# A nanobody against a bacterial receiver domain

The target is a response regulator receiver domain protein from Bacteriovorax sp. BSW11_IV, and the binder is a 118-residue nanobody. Every structure and binding outcome here comes from a computational model, and none is measured.

Target sequence: MRQGPALMKKIYFIERDRFLREFYEGFGKKYGVECYTDDSGIESTYIIKDMAPDVISLDVKTAIEVGLDEMMNVLNEEVISQIPVVLIQNPDEDLPEVLAKRAKKVLVRPLAIERLIDDLLE

Starting binder: QVKLEESGGGLVQAGGSLRLSCAASGSLDSLRTVGWFRQAPGKEREFVADILIEFQYLYYADSVKGRFTIYRDNYKNTVYLQMNSLKPEDTAVYYCNAIDLTTGQEYWGQGTQVTVSS

Residues are numbered sequentially along each chain, without an antibody numbering scheme.

The starting design meets the target mainly through CDR2. Binder L52, F55 and Y57 lie against a helical patch formed by target F19, L20, F23 and Y24, while binder Q56 and L58 make backbone hydrogen bonds along target L111 to I113. From CDR1, R32 leans on target F19, and framework K65 touches target E114.

Each variant makes one replacement in the incumbent, the best design so far, and is compared with it.

## CDR3

Problem: Binder L101, in CDR3, has no steady contact with the target. Does L101→K weaken the predicted interaction?

Solution: No, the modelled interaction tightens, and K101 is carried forward. The lysine makes no steady contact either, so contacts do not explain the gain. A charged side chain may simply suit a position facing solvent.

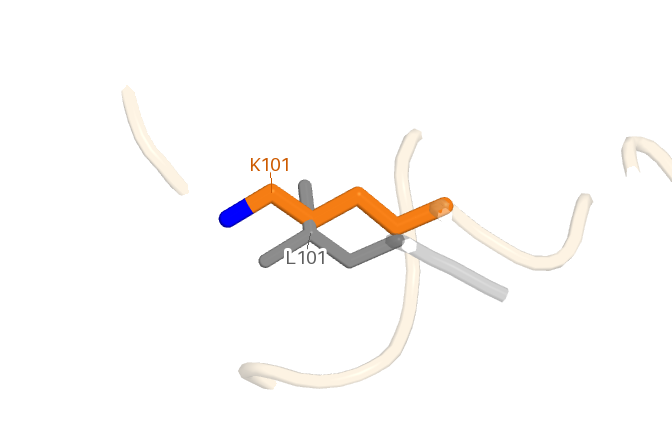
L101→K, with the old side chain gray and the new one orange; target residues, blue in these close-ups, are too distant to appear here. Dashes in these pictures mark polar contacts in a single prediction; the text goes by what most predictions agree on, which may be fewer bonds.

## Y57 in CDR2 and R32 in CDR1

Problem: Binder Y57 nestles among target L20, F23, Y24, R109, L111, I113 and L116, and hydrogen-bonds to Y24 and R109. True or false: Y57→D would cost some predicted binding.

Solution: True, and the predicted loss is large. The model finds no reliable way to seat this variant. Aspartate probably leaves the largely hydrophobic pocket unfilled while bringing a charge into it.

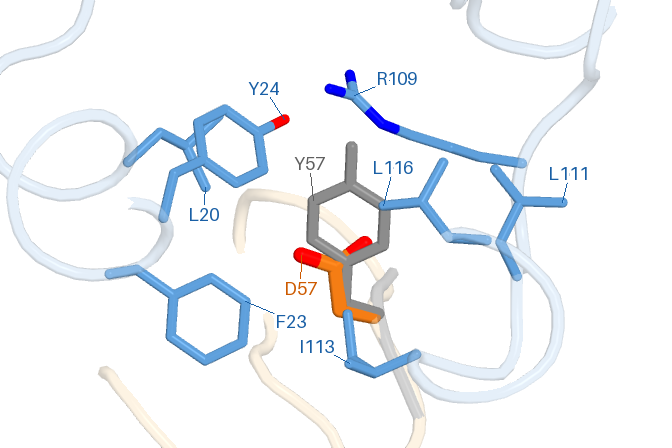
Y57→D laid onto the incumbent's pose, with target L20, F23, Y24, R109, L111, I113 and L116.

Problem: Binder R32, in CDR1, rests against target F19. Is R32→L an upgrade over the incumbent?

Solution: No, it is a steep downgrade in predicted binding. Leucine still touches F19, though elsewhere the incumbent's salt bridge between binder K65 and target E114 disappears. Arginine may offer the aromatic ring something leucine cannot, such as a cation–π interaction.

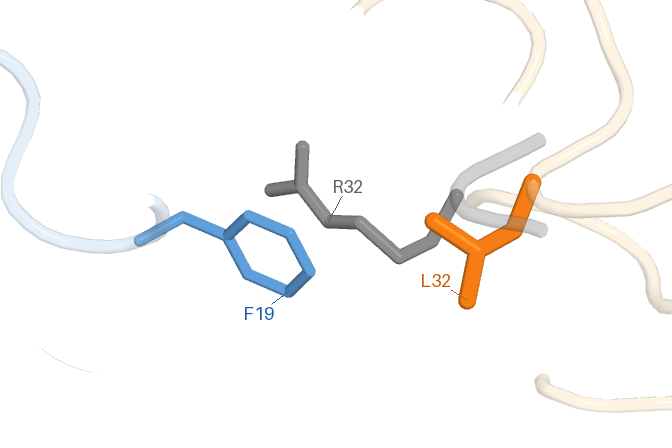
R32→L beside target F19.

Problem: Y57→H puts a smaller, more polar ring where the binder's tyrosine fills the pocket around target L20, Y24 and L111. Which is expected to bind more tightly, variant or incumbent?

Solution: The incumbent, by a wide margin. The variant's placement on the target is uncertain. Histidine can form hydrogen bonds, but it likely lacks the reach and nonpolar surface this pocket favors.

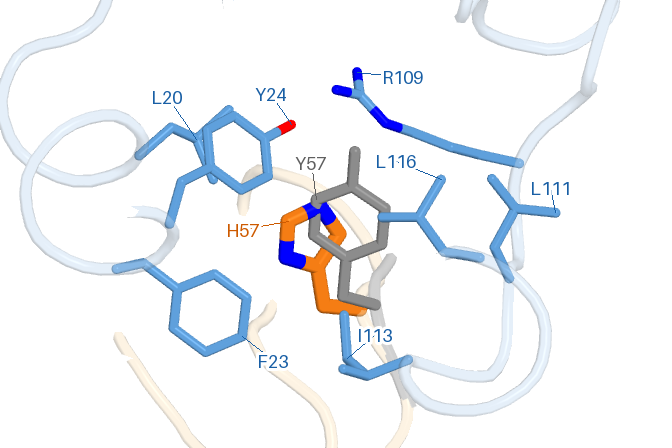
Y57→H laid onto the incumbent's pose, with target L20, F23, Y24, R109, L111, I113 and L116.

Problem: Y57→F removes only the hydroxyl from the binder residue that hydrogen-bonds to target Y24 and R109. Does it make a better binder?

Solution: No, the model predicts a worse one. Phenylalanine keeps target L20, Y24, L111, I113 and L116, but loses both hydrogen bonds and its packing against F23 and R109. Binder Q56 now touches target R109, and binder Y59 touches target I113. The ring seems to do much of the work, with the hydroxyl adding a real contribution.

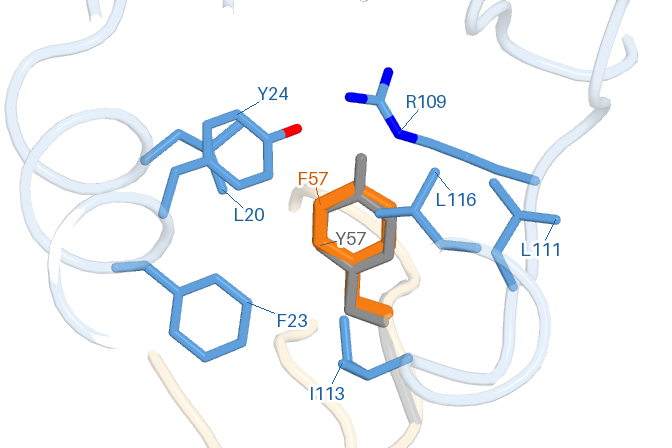
Y57→F among target L20, F23, Y24, R109, L111, I113 and L116.

Problem: Y57→L offers an aliphatic side chain to the same pocket, where the binder's tyrosine reaches target L20, Y24 and L116. How would you characterise its impact on the bound state?

Solution: The modelled bound state is greatly destabilised. Leucine touches only target F23, L111 and I113, with no hydrogen bonds. Binder L58 and Y59 pick up contacts, but binder F55 leaves target F19, and binder K65 approaches the like charge of target K30. Hydrophobicity without the ring's size and shape appears insufficient.

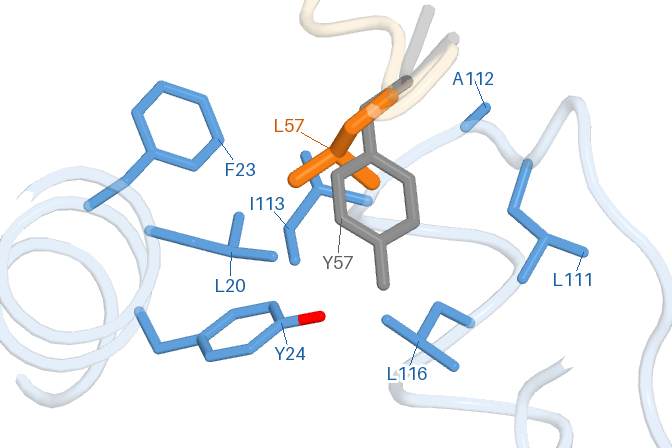
Y57→L among target L20, F23, Y24, L111, A112, I113 and L116.

Problem: R32→V shortens the CDR1 side chain that leans on target F19. Does it weaken the interaction?

Solution: Yes, the predicted interaction is much weaker. Valine only grazes F19. Since leucine keeps that contact and also fares badly, touching the ring is evidently not enough, and arginine's length or charge may be what matters.

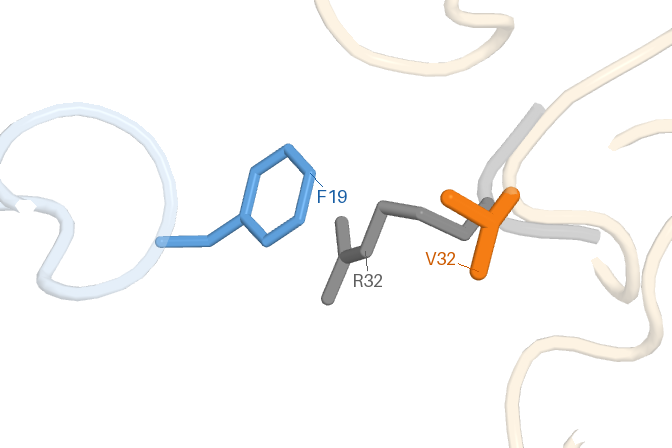
R32→V beside target F19.

## L52 and L58 in CDR2

Problem: Binder L52 sits against the rings of target F19 and F23. True or false: L52→D would give up some binding.

Solution: True, a great deal of predicted binding is lost, and no dependable arrangement of the complex emerges. A carboxylate pressed against phenylalanines would shed water without gaining a polar partner, which is the likely cost.

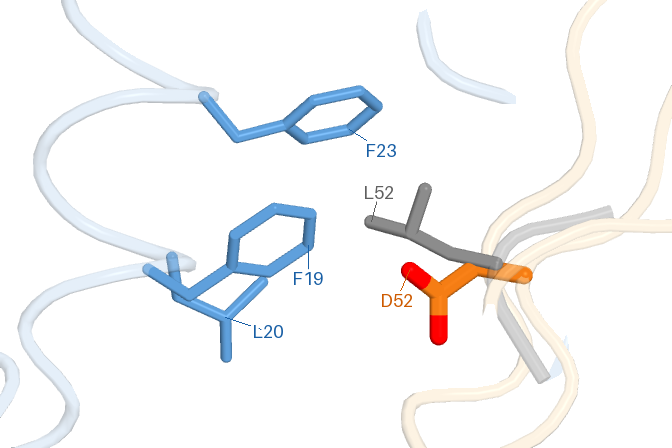
L52→D with target F19, L20 and F23.

Problem: L52→I moves the branch point of the binder side chain that touches target F19 and F23. Is it an upgrade over the incumbent?

Solution: Yes, it is a predicted upgrade, and I52 joins K101 in the incumbent. Isoleucine touches the same rings, so the contacts alone do not explain the difference. Its β-branched shape may fit them more snugly or steady the binder's backbone.

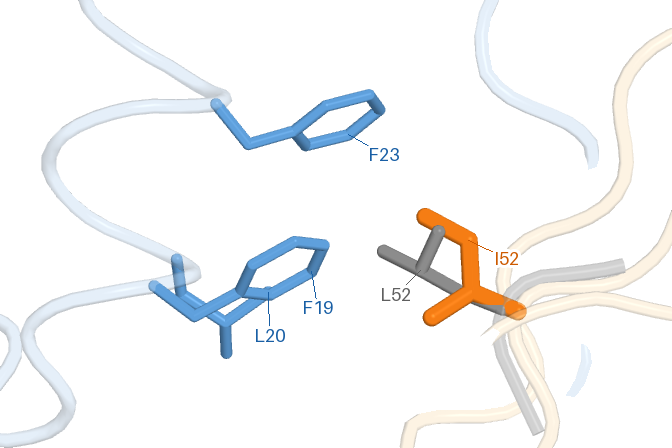
L52→I with target F19, L20 and F23.

Problem: Binder L58 lies on target P110 and L111, and its backbone hydrogen-bonds to L111 and I113. Compare the L58→Y variant with the incumbent: which binds more tightly in the model?

Solution: The incumbent does, by far. Tyrosine keeps those contacts and adds target A112, but binder F55 loses target F19 and binder Y57 loses target F23. The bulkier side chain may tip CDR2 away from the helical patch.

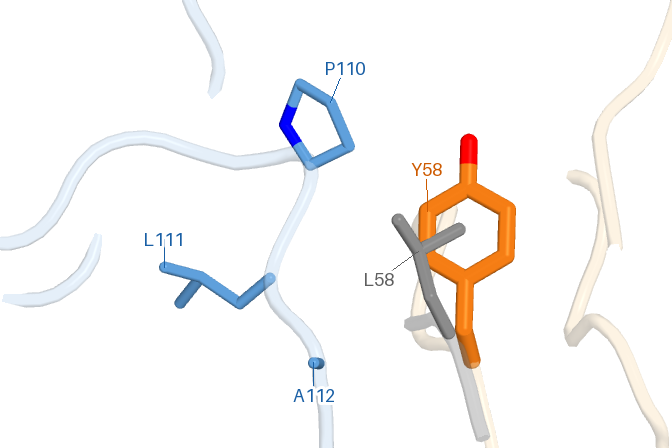
L58→Y against target P110, L111 and A112.

Problem: L58→F places a ring with no hydroxyl where the binder's leucine meets target P110 and L111. Does this improve the binder?

Solution: No, predicted binding is far worse. Again the backbone bonds survive and target A112 is added, while binder F55 and Y57 lose target F19 and F23 respectively. Binder Y59 also trades its hydrogen bond to target K30 for contact with F23. The shared pattern points to aromatic bulk as the trouble.

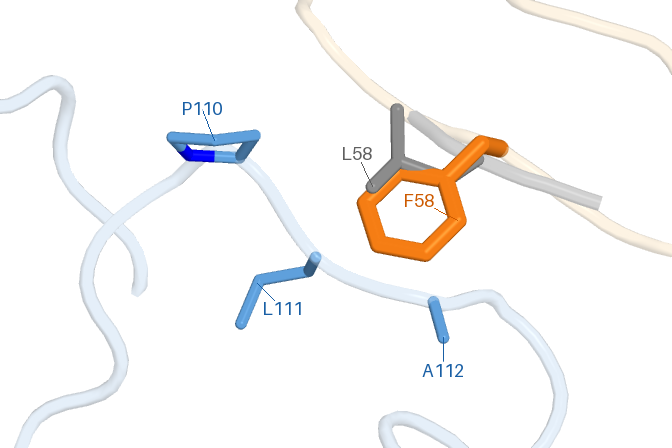
L58→F against target P110, L111 and A112.

## CDR2 around target F19

Problem: Binder I52 covers target F19 and F23. What is the impact of I52→R on the bound state?

Solution: The bound state is predicted to be severely destabilised, and the model cannot place the binder with confidence. With aspartate also faring poorly here, this position seems to need a compact nonpolar side chain and to reject either charge.

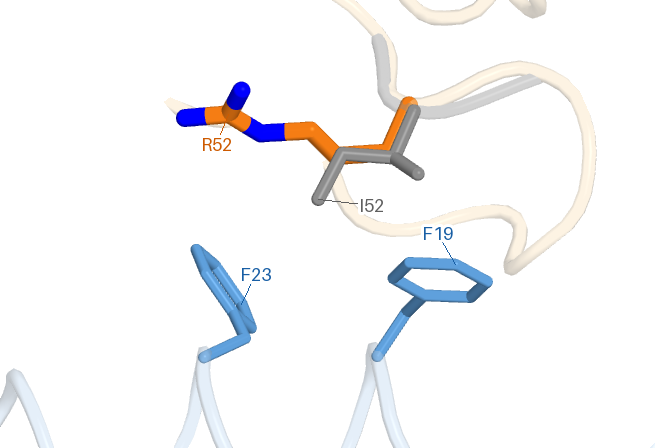
I52→R beside target F19 and F23.

Problem: Binder F55 presses on target D17, F19 and L20. Does F55→L weaken the interaction?

Solution: Yes, sharply, according to the model, which no longer settles on a trustworthy binding position. Leucine is also hydrophobic, so the result suggests that phenylalanine's broad, flat face matters.

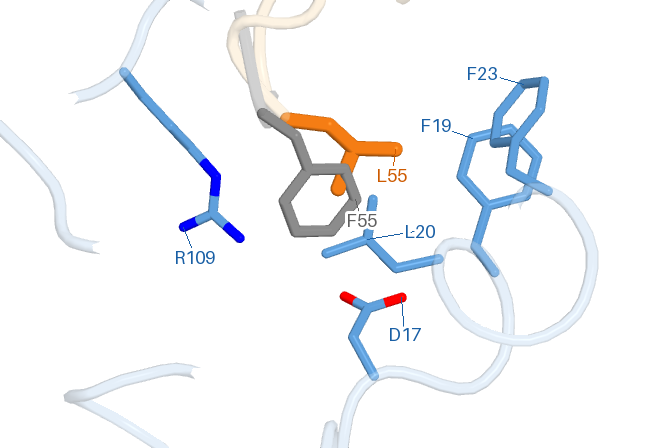
F55→L with target D17, F19, L20, F23 and R109.

Problem: F55→H swaps in a polar ring where the binder's phenylalanine meets target D17, F19 and L20. True or false: this would cost some binding.

Solution: True, predicted binding falls a long way. Histidine hydrogen-bonds to target D17, touches D17, L20 and R109, and makes a backbone hydrogen bond to R109, but it loses F19. The polar contacts apparently cannot make up for a large nonpolar ring.

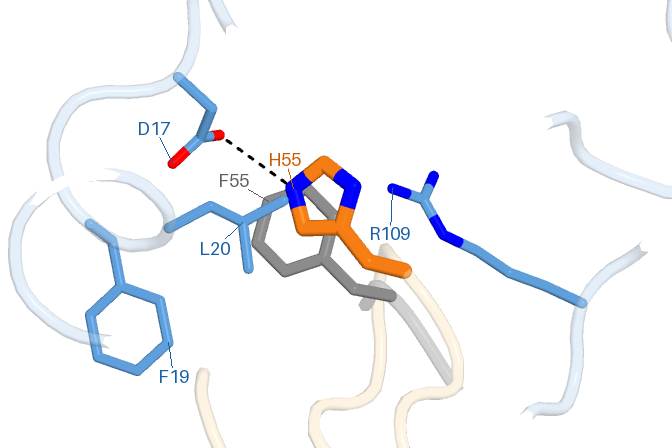
F55→H with target D17, F19, L20 and R109.

## Y57 and Y59 in CDR2

Problem: Y57→R puts a long, positive side chain where the binder's tyrosine fills the pocket and hydrogen-bonds to target Y24 and R109. Is it an upgrade?

Solution: No, it is a major predicted downgrade, with no convincing placement on the target. Arginine has reach, but it would probably bury a charge among hydrophobic residues, near the like charge of R109.

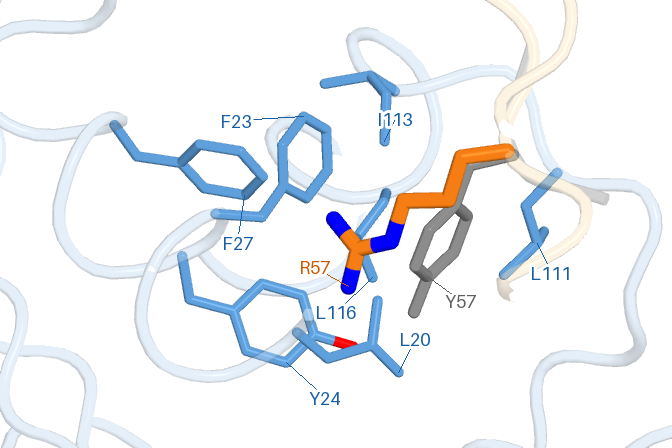
Y57→R laid onto the incumbent's pose, with target L20, F23, Y24, F27, L111, I113 and L116.

Problem: In the incumbent, binder Y59 hydrogen-bonds to target K30 and touches K30 and I113. Which is expected to bind more tightly, the Y59→L variant or the incumbent?

Solution: The variant, so L59 is carried forward. Leucine gives up K30, keeps I113 and gains target F23. Extending the hydrophobic contact is plausibly worth more than a hydrogen bond to a flexible lysine that water can satisfy equally well.

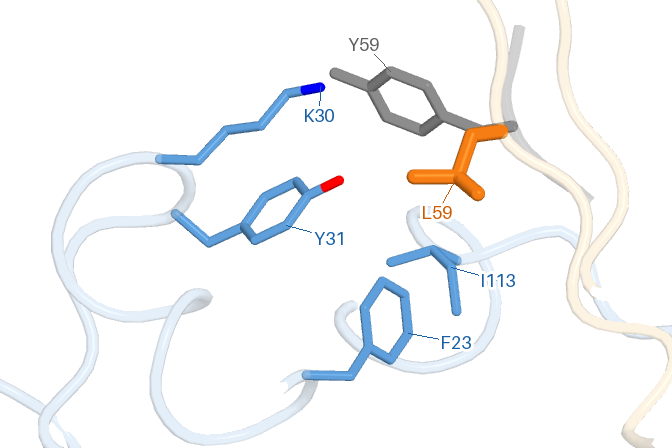
Y59→L with target F23, K30, Y31 and I113.

Problem: Y57→T puts a small hydroxyl-bearing side chain in place of the binder tyrosine that spans target L20, Y24, R109 and L116. Does it make a better binder?

Solution: No, a much worse one in the prediction, and its position on the target is unresolved. Threonine's hydroxyl likely sits too near the backbone to reach tyrosine's partners, and most of the pocket would stand empty.

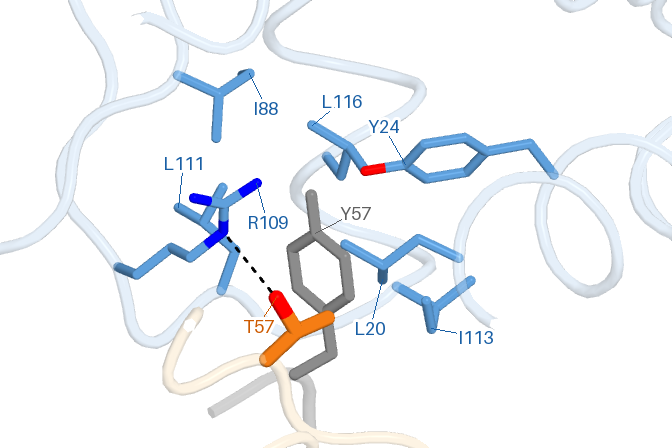
Y57→T laid onto the incumbent's pose, with target L20, Y24, I88, R109, L111, I113 and L116.

## The whole interface

The best design overall carries L101→K, L52→I and Y59→L. It is predicted to bind far better than the starting design, and its interface is modelled with confidence.

Final binder: QVKLEESGGGLVQAGGSLRLSCAASGSLDSLRTVGWFRQAPGKEREFVADIIIEFQYLLYADSVKGRFTIYRDNYKNTVYLQMNSLKPEDTAVYYCNAIDKTTGQEYWGQGTQVTVSS

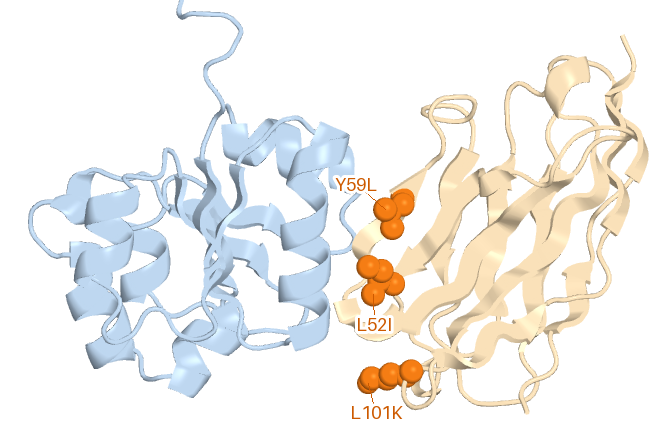
The final complex, with the target pale blue, the binder pale orange and the side chains that differ from the start as orange spheres.

What does this target want from a binder? The predictions favor a CDR2 that covers the hydrophobic patch around target F19, L20 and F23 while pairing its backbone with target L111 and I113. Binder position 57 is best served by tyrosine, whose ring fills the pocket and whose hydrogen bonds reach target Y24 and R109. Position 55 favors phenylalanine against target F19 and L20.

Around these rings, the predictions favor aliphatic side chains on the binder: isoleucine at 52, and leucine at 58 and 59. They also favor arginine at 32, beside target F19, and lysine over leucine at 101, away from the interface.

The choices to avoid are charge at 52 or 57, smaller side chains at 55 or 57, aromatic bulk at 58, and short aliphatic residues at 32. In these models, a new contact is a poor bargain when it comes with lost packing on target F19 or F23.